Mutating a minibinder against a hemerythrin-like protein

The target is a hemerythrin-like domain-containing protein from Rhodospirillales.

Target sequence: MPITWREQMSVGIEEVDNDHRRLIDIINDFENSAQRGGGQVPDENMRSTLRRLQQYARDHFAREEKMQGKAQYAGMAENRIQHVLLLDSLNDFIVRFGEGKLGPGKVATDKMTEFLRRWLVDHILKVDLKMKGQIKLSG

Starting binder: MKSFKLNLDSKLSAREVVRDLLKKFRSFLRSDDDDDDTDDWFKKFDFFMSLFSFFFSLLPDDEVDDFFSR

Folding the sequences together gives this model.
Amino acid sequence: MPITWREQMSVGIEEVDNDHRRLIDIINDFENSAQRGGGQVPDENMRSTLRRLQQYARDHFAREEKMQGKAQYAGMAENRIQHVLLLDSLNDFIVRFGEGKLGPGKVATDKMTEFLRRWLVDHILKVDLKMKGQIKLSG
Amino acid sequence: MKSFKLNLDSKLSAREVVRDLLKKFRSFLRSDDDDDDTDDWFKKFDFFMSLFSFFFSLLPDDEVDDFFSR
């Protein structure tokens, strides 16, 4: 099932919401590719998705941390450590994929789908919702 | 429940505390009896991140403030 953007997912900050939509698009594109491929994504495409997601997440975290600093968001210190842990876990997952530890094609695709959804939804999107109503926009 | 122990030495700098936390996080994810079991890895990842606010509350306040003051 694709992740469908809903108003309840908005943190009230357009730059953050746009980043979240793009992260969702990357994961939805992966899931759509799996569906078209009978539940399997070729290893080259899985690797490409993971690297694209890694780069975009780095960029998103940097933008978010800068905005949080300017706004003096009380949760910034905690969130910066979470971002380090999230990027580290994504890298460890990429290493596990490269070592063949996800199993064969369809099994690996299913494990990647489950990880990426949980990684994004539970640990980025839901965490960032804590900012809703807590950030004073300058300007 | 496998224990995750944060042995945060109160004499460590904030950067050392965060580095130690990251090292323990990696060790927890890769604990050894099922090293090639990705489902176990995933459960450990999700468990740790879901409890992160609790783990963060155990860090010394002055060391966290020092880390983020730069």
């Amino acid at each position: 099932m694709p992740i469908t953007w809903r108003e309840q997912m908005s943190v009230g900050i357009e730059e953050v919401d746009n980043d979240h939509r793009r992260l969702i698009d990357i994961i939805n594109d992966f899931e759509n590719s799996a569906q078209r491929g009978g539940g399997q994504v070729p290893d080259e495409n899985m690797r490409s998705t993971l690297r694209r997601l890694q780069q975009y997440a780095r960029d998103h975290f940097a933008r978010e941390e800068k905005m949080q600093g300017k706004a003096q968001y009380a949760g910034m210190a905690e969130n910066r450590i979470q971002h380090v842990l999230l990027l580290d876990s994504l890298n460890d997952f990429i290493v596990r994929f490269g070592e063949g530890k996800l199993g064969p094609g369809k099994v690996a695709t299913d494990k990647m789908t489950e990880f990426l959804r949980r990684w994004l939804v539970d640990h980025i999107l839901k965490v960032d919702l804590k900012m809703k109503g807590q950030i004073k926009l300058s300007g | 429940m496998k224990s995750f122990k944060l042995n945060l030495d109160s004499k460590l700098s904030a950067r050392e505390v965060v580095r130690d936390l990251l090292k323990k996080f990696r060790s927890f994810l890769r604990s050894d009896d099922d090293d090639d079991d990705t489902d176990d890895w995933f459960k450990k990842f999700d468990f740790f991140m879901s409890l992160f606010s609790f783990f963060f509350s155990l860090l010394p306040d002055d060391e966290v403030d020092d880390f983020f003051s730069r």

All structures and binding changes here are computed, not measured.

1. The first round tests T38->N/W41->Y on the binder's second helix. T38 hydrogen-bonds to target R96 and the K101 backbone, while W41 lies against target S89, F93 and F115 and hydrogen-bonds to D92. The change is predicted to hurt binding badly. No reliable complex emerges; the smaller ring may cover this patch poorly, but either mutation could be responsible.

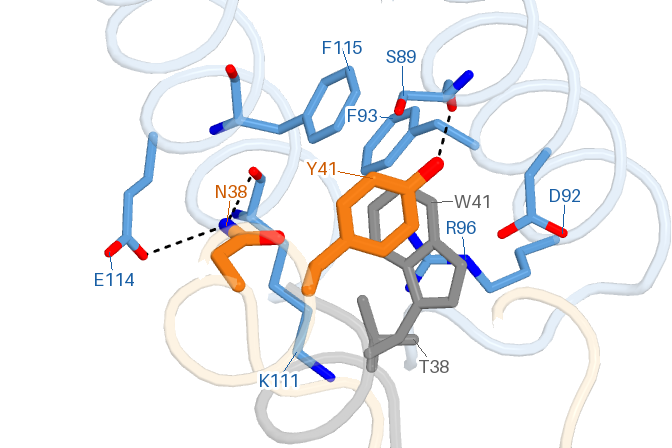
T38->N/W41->Y near target D92, F93, R96 and F115, with old side chains gray, new ones orange and target residues blue. These views use one predicted model apiece and draw its polar contacts as dashes; some don't hold up in repeat predictions, and the text doesn't count them.

2. F25->L/R30->G alters the first helix, where F25 touches target L85 and S89 and R30 forms a salt bridge with target D92. The binder is expected to bind far less readily. Its placement becomes uncertain, plausibly because a ring and a charge pair disappear together, and glycine can loosen a helix.

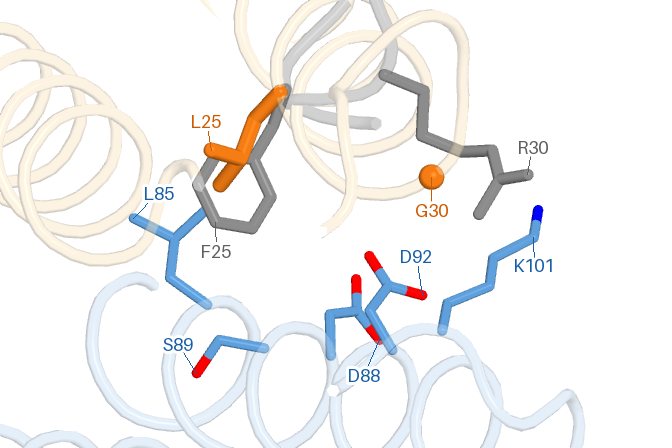
F25->L/R30->G beside target L85, S89 and D92.

3. F25->Y/F45->H replaces the ring against target L85 and S89 and the second-helix ring against target L86, F115, W119 and H123. Predicted binding is much weaker than for the best design so far. The model cannot settle on an arrangement. Both mutations put polar groups on largely nonpolar surfaces, which may be costly.

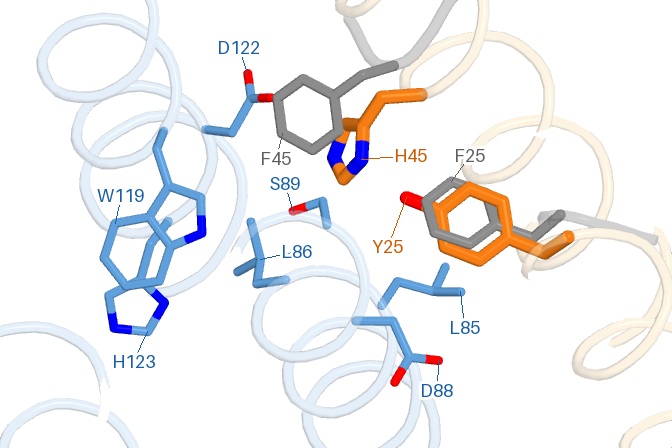
F25->Y/F45->H with target L85, L86, W119 and H123.

4. In T38->D/D46->Q, the binder gives up the threonine bonded to target R96 and K101, and an aspartate that pairs with target R118 and hydrogen-bonds to H123. The swap should leave a far weaker binder, by prediction. No trustworthy interface remains to inspect, so the effects of adding one charge and removing another cannot be separated.

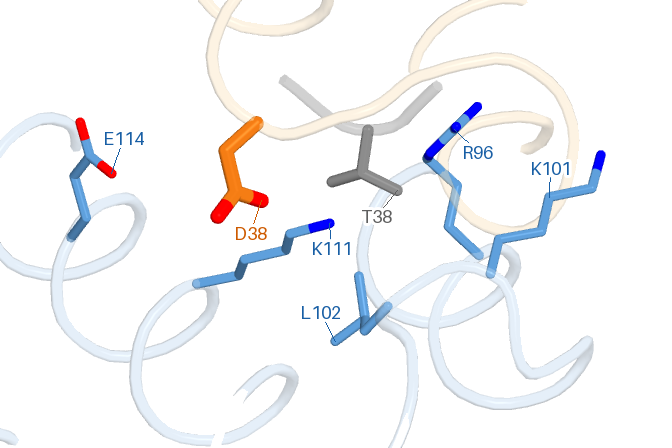
T38->D laid onto the earlier design's pose, near target R96, K101 and E114.

5. F25->I changes only the binder ring touching target L85 and S89. In the model, this variant greatly underperforms the best design so far and has no dependable placement. Hydrophobicity alone seems insufficient: along with the leucine and tyrosine variants, this suggests a need for phenylalanine's flat, wholly nonpolar ring.

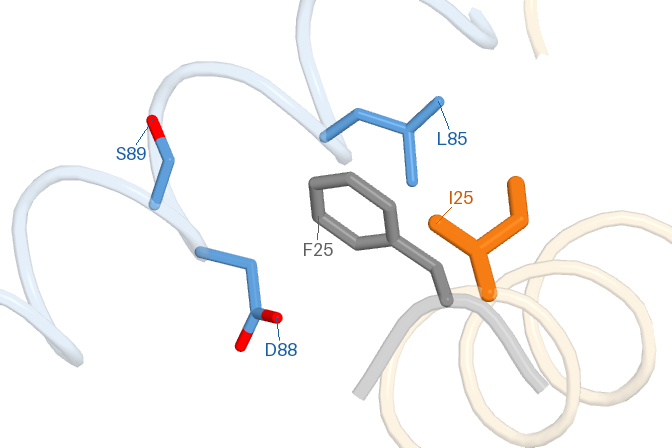
F25->I next to target L85, D88 and S89.

6. D32->K reverses the charge of a binder loop residue with no lasting target contact. Predicted binding improves, and the mutation is kept. K32 makes no steady contact either, but the binder shifts: its L29 meets target D88, S89 and D92, while its V18 and L22 leave target I81 and V84. The benefit looks indirect, and the contacts do not explain it.

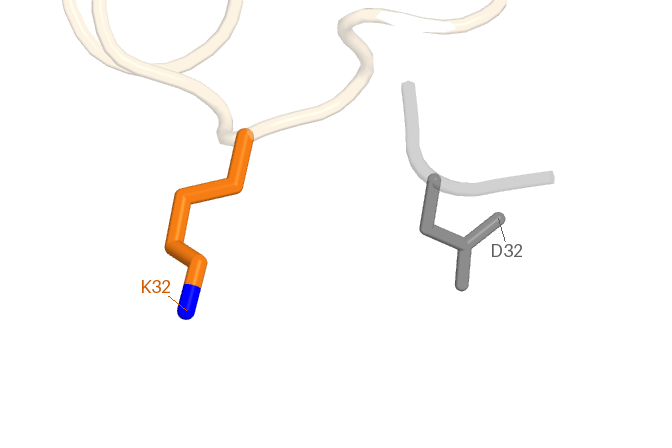
D32->K with the old binder laid onto the new pose and no target residue close enough to draw.

7. Next comes T38->I/S53->K. In the shifted pose, binder T38 hydrogen-bonds to target E114, and binder S53 to target E78. The change helps predicted binding, and both mutations carry forward. I38 nestles among target F93, K111, E114 and F115, binder W41 regains target F93, and K53 rests against target E78. Isoleucine plausibly suits the aromatic patch and lysine the acid, though this round cannot divide the credit.

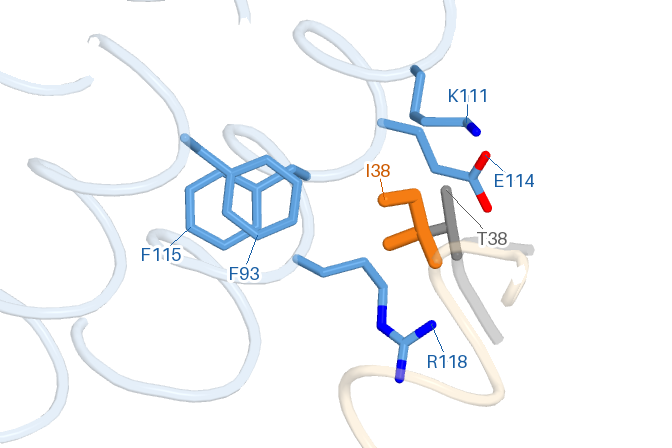
T38->I among target F93, K111, E114 and F115.

8. F45->L shrinks the binder side chain now touching target L85, L86 and H123. The variant is modelled as binding much less readily. L45 keeps target L85 and H123 but loses L86, and binder I38 loses target F93. Although binder M49 picks up target L86, leucine apparently fills this site less well than phenylalanine.

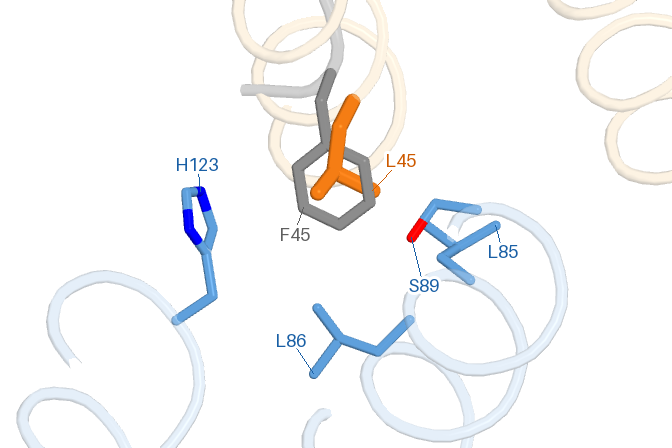
F45->L facing target L85, L86 and H123.

9. K53->V replaces the binder lysine lying against target E78. Computed binding is weaker than for the best design so far. V53 still touches target E78, but binder I38 and W41 both lose target F93. Valine cannot complement the acid's charge, which may matter; the distant losses have no obvious cause.

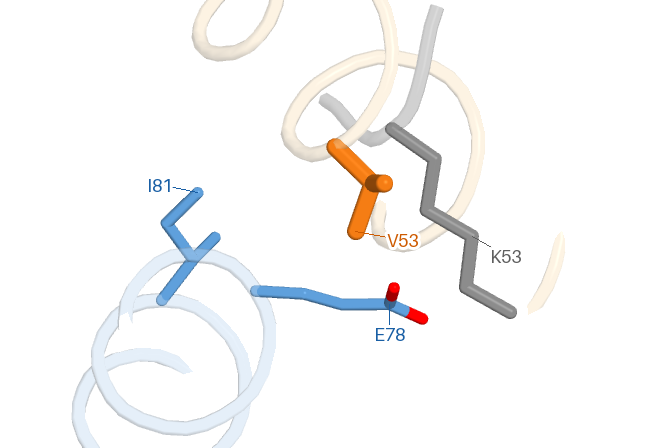
K53->V near target E78 and I81.

10. L29->K/D46->H changes the binder's first-helix leucine against target D88, S89 and D92, and its aspartate hydrogen-bonded to target H123. Swapping these in is predicted to leave a much weaker binder. K29 forms a salt bridge with target D88 and H46 hydrogen-bonds to target D122, but binder F42 and F45 lose target H123. The new polar contacts seemingly cannot repay the lost packing.

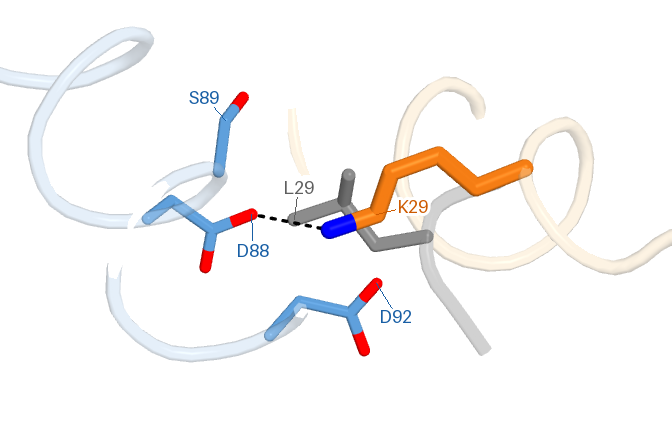
L29->K alongside target D88, S89 and D92.

11. L29->F/F45->W enlarges the binder residue against target D88, S89 and D92, and the one against target L85, L86 and H123. The model has this binder falling far short of the best design so far, with no credible bound arrangement. Crowding at either site is possible. With the histidine and leucine variants, this hints that position 45 needs a close match in shape and polarity.

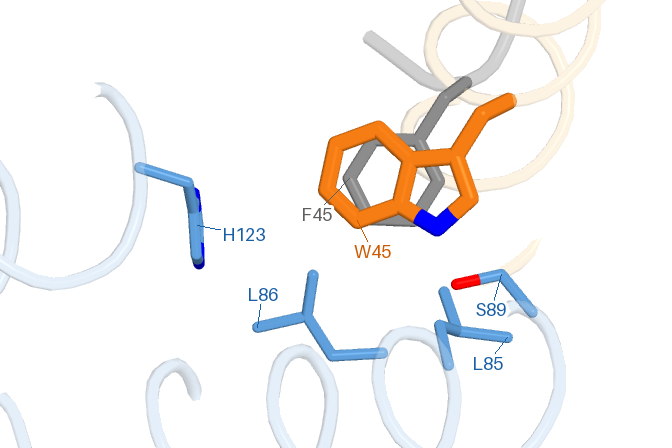
F45->W by target L85, L86 and H123.

12. R26->I replaces the first-helix arginine that forms a salt bridge with target D88. Predicted binding deteriorates sharply. I26 touches target L85 and D88, and binder R30 takes over the charge pairing, but binder L29 loses target D88 and S89. The bridge from position 26 may help hold this helix in place.

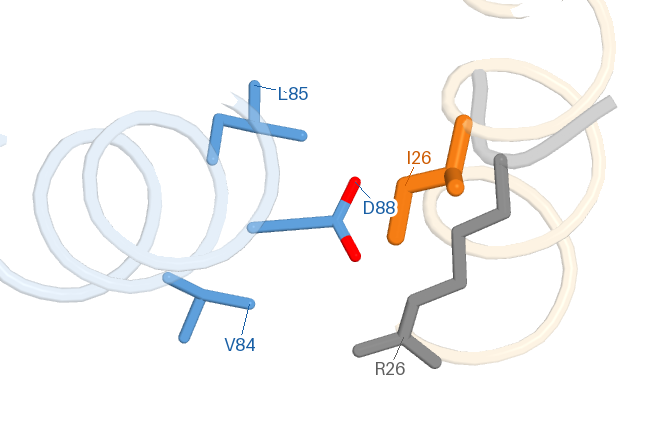
R26->I near target V84, L85 and D88.

13. In L22->M/D39->T, binder L22 only grazes target V84 and L85, while binder D39 has a salt bridge to target R118. The change is about neutral for predicted binding and is not kept. M22 reaches target L85, and T39 hydrogen-bonds to target R118. Both sites may be tolerant, or a gain may offset a loss.

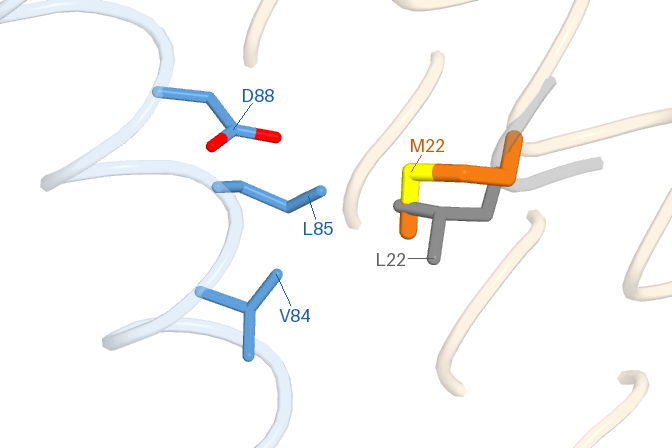
L22->M beside target V84, L85 and D88.

14. K32->E/F52->N alters the binder loop lysine that just brushes target R96, and the second-helix ring covering target I81 and L85. The binder is expected to bind far less readily, and the model cannot place it with confidence. Asparagine is a poor partner for those nonpolar side chains, but the loop also regains the negative charge it had before round 6.

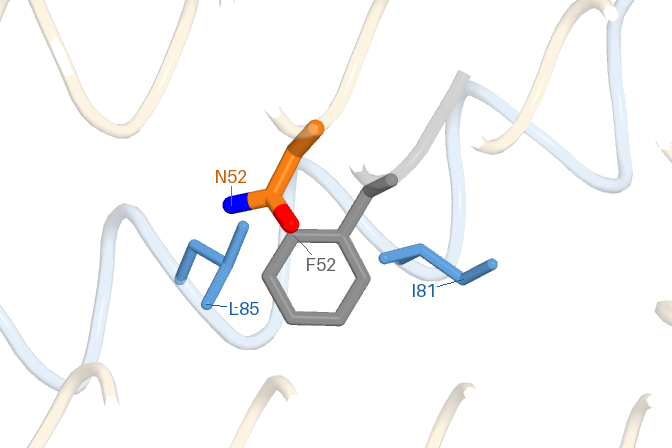
F52->N facing target I81 and L85.

15. V18->F/L58->Y changes two binder residues, in the first and second helices, that lack steady target contacts. Modelled binding is stronger than for the best design so far, and both are kept. F18 reaches target I81 and V84, binder L22 returns to target V84, and Y58 stays clear of the target. Wider nonpolar coverage is the likely reason, though an indirect contribution from Y58 is possible.

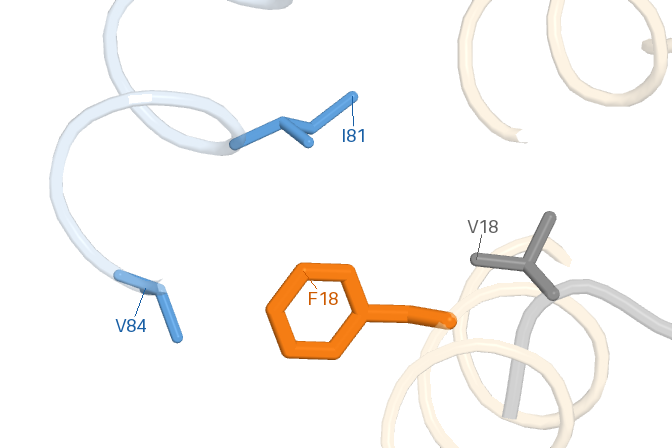
V18->F with target I81 and V84.

16. M49->S/K53->V replaces the binder methionine spanning target I81, Q82 and L85, and the lysine now in a salt bridge with target E78. The swap leaves a much weaker binder in the prediction. S49 only hydrogen-bonds to target Q82, and V53 touches E78 without pairing charges. Valine was already unfavorable in round 9, and losing methionine's nonpolar contacts probably adds to the cost.

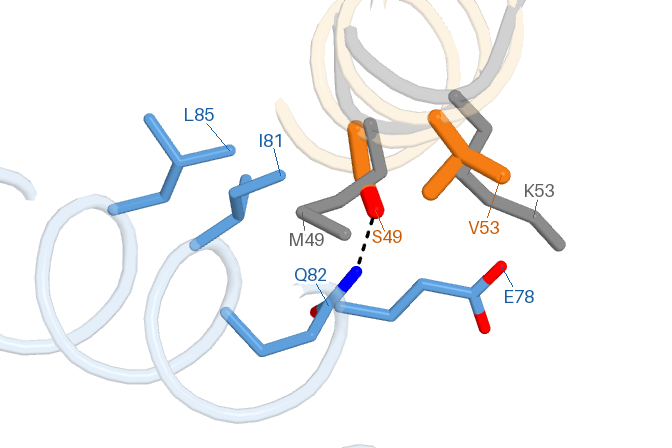
M49->S/K53->V near target E78, I81, Q82 and L85.

The best design overall comes from round 15 and carries V18->F/D32->K/T38->I/S53->K/L58->Y. It is predicted to bind far better than the start, with a confidently modelled interface.

Final binder: MKSFKLNLDSKLSAREVFRDLLKKFRSFLRSKDDDDDIDDWFKKFDFFMSLFKFFFSYLPDDEVDDFFSR

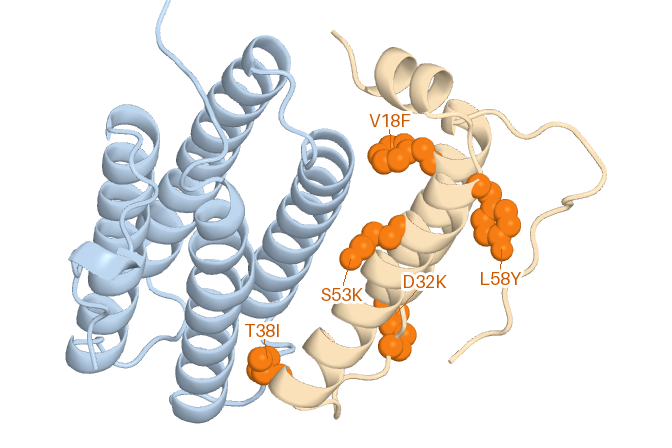
The final complex, with the target pale blue, the binder pale orange and side chains that differ from the start as orange spheres.

The predictions favor broad nonpolar coverage of the target's helices. Binder F18, F25, M49 and F52 cover the strip of target I81, V84 and L85, while binder F45 meets target L85, L86 and H123. Binder I38, W41 and F42 cover the aromatic region of target F93, F115 and W119, and binder L29 lies along target D88, S89 and D92. The evidence for phenylalanine is firmest at binder positions 25 and 45, where single aliphatic replacements are costly.

Around this core, the predictions favor positive side chains at binder 26 and 53, facing target D88 and E78, and lysine over aspartate at loop position 32. They also lean toward keeping binder D46 by target H123. They argue against shrinking the central side chains or making them polar, enlarging positions 29 and 45 together, and trading established packing for a new hydrogen bond or salt bridge.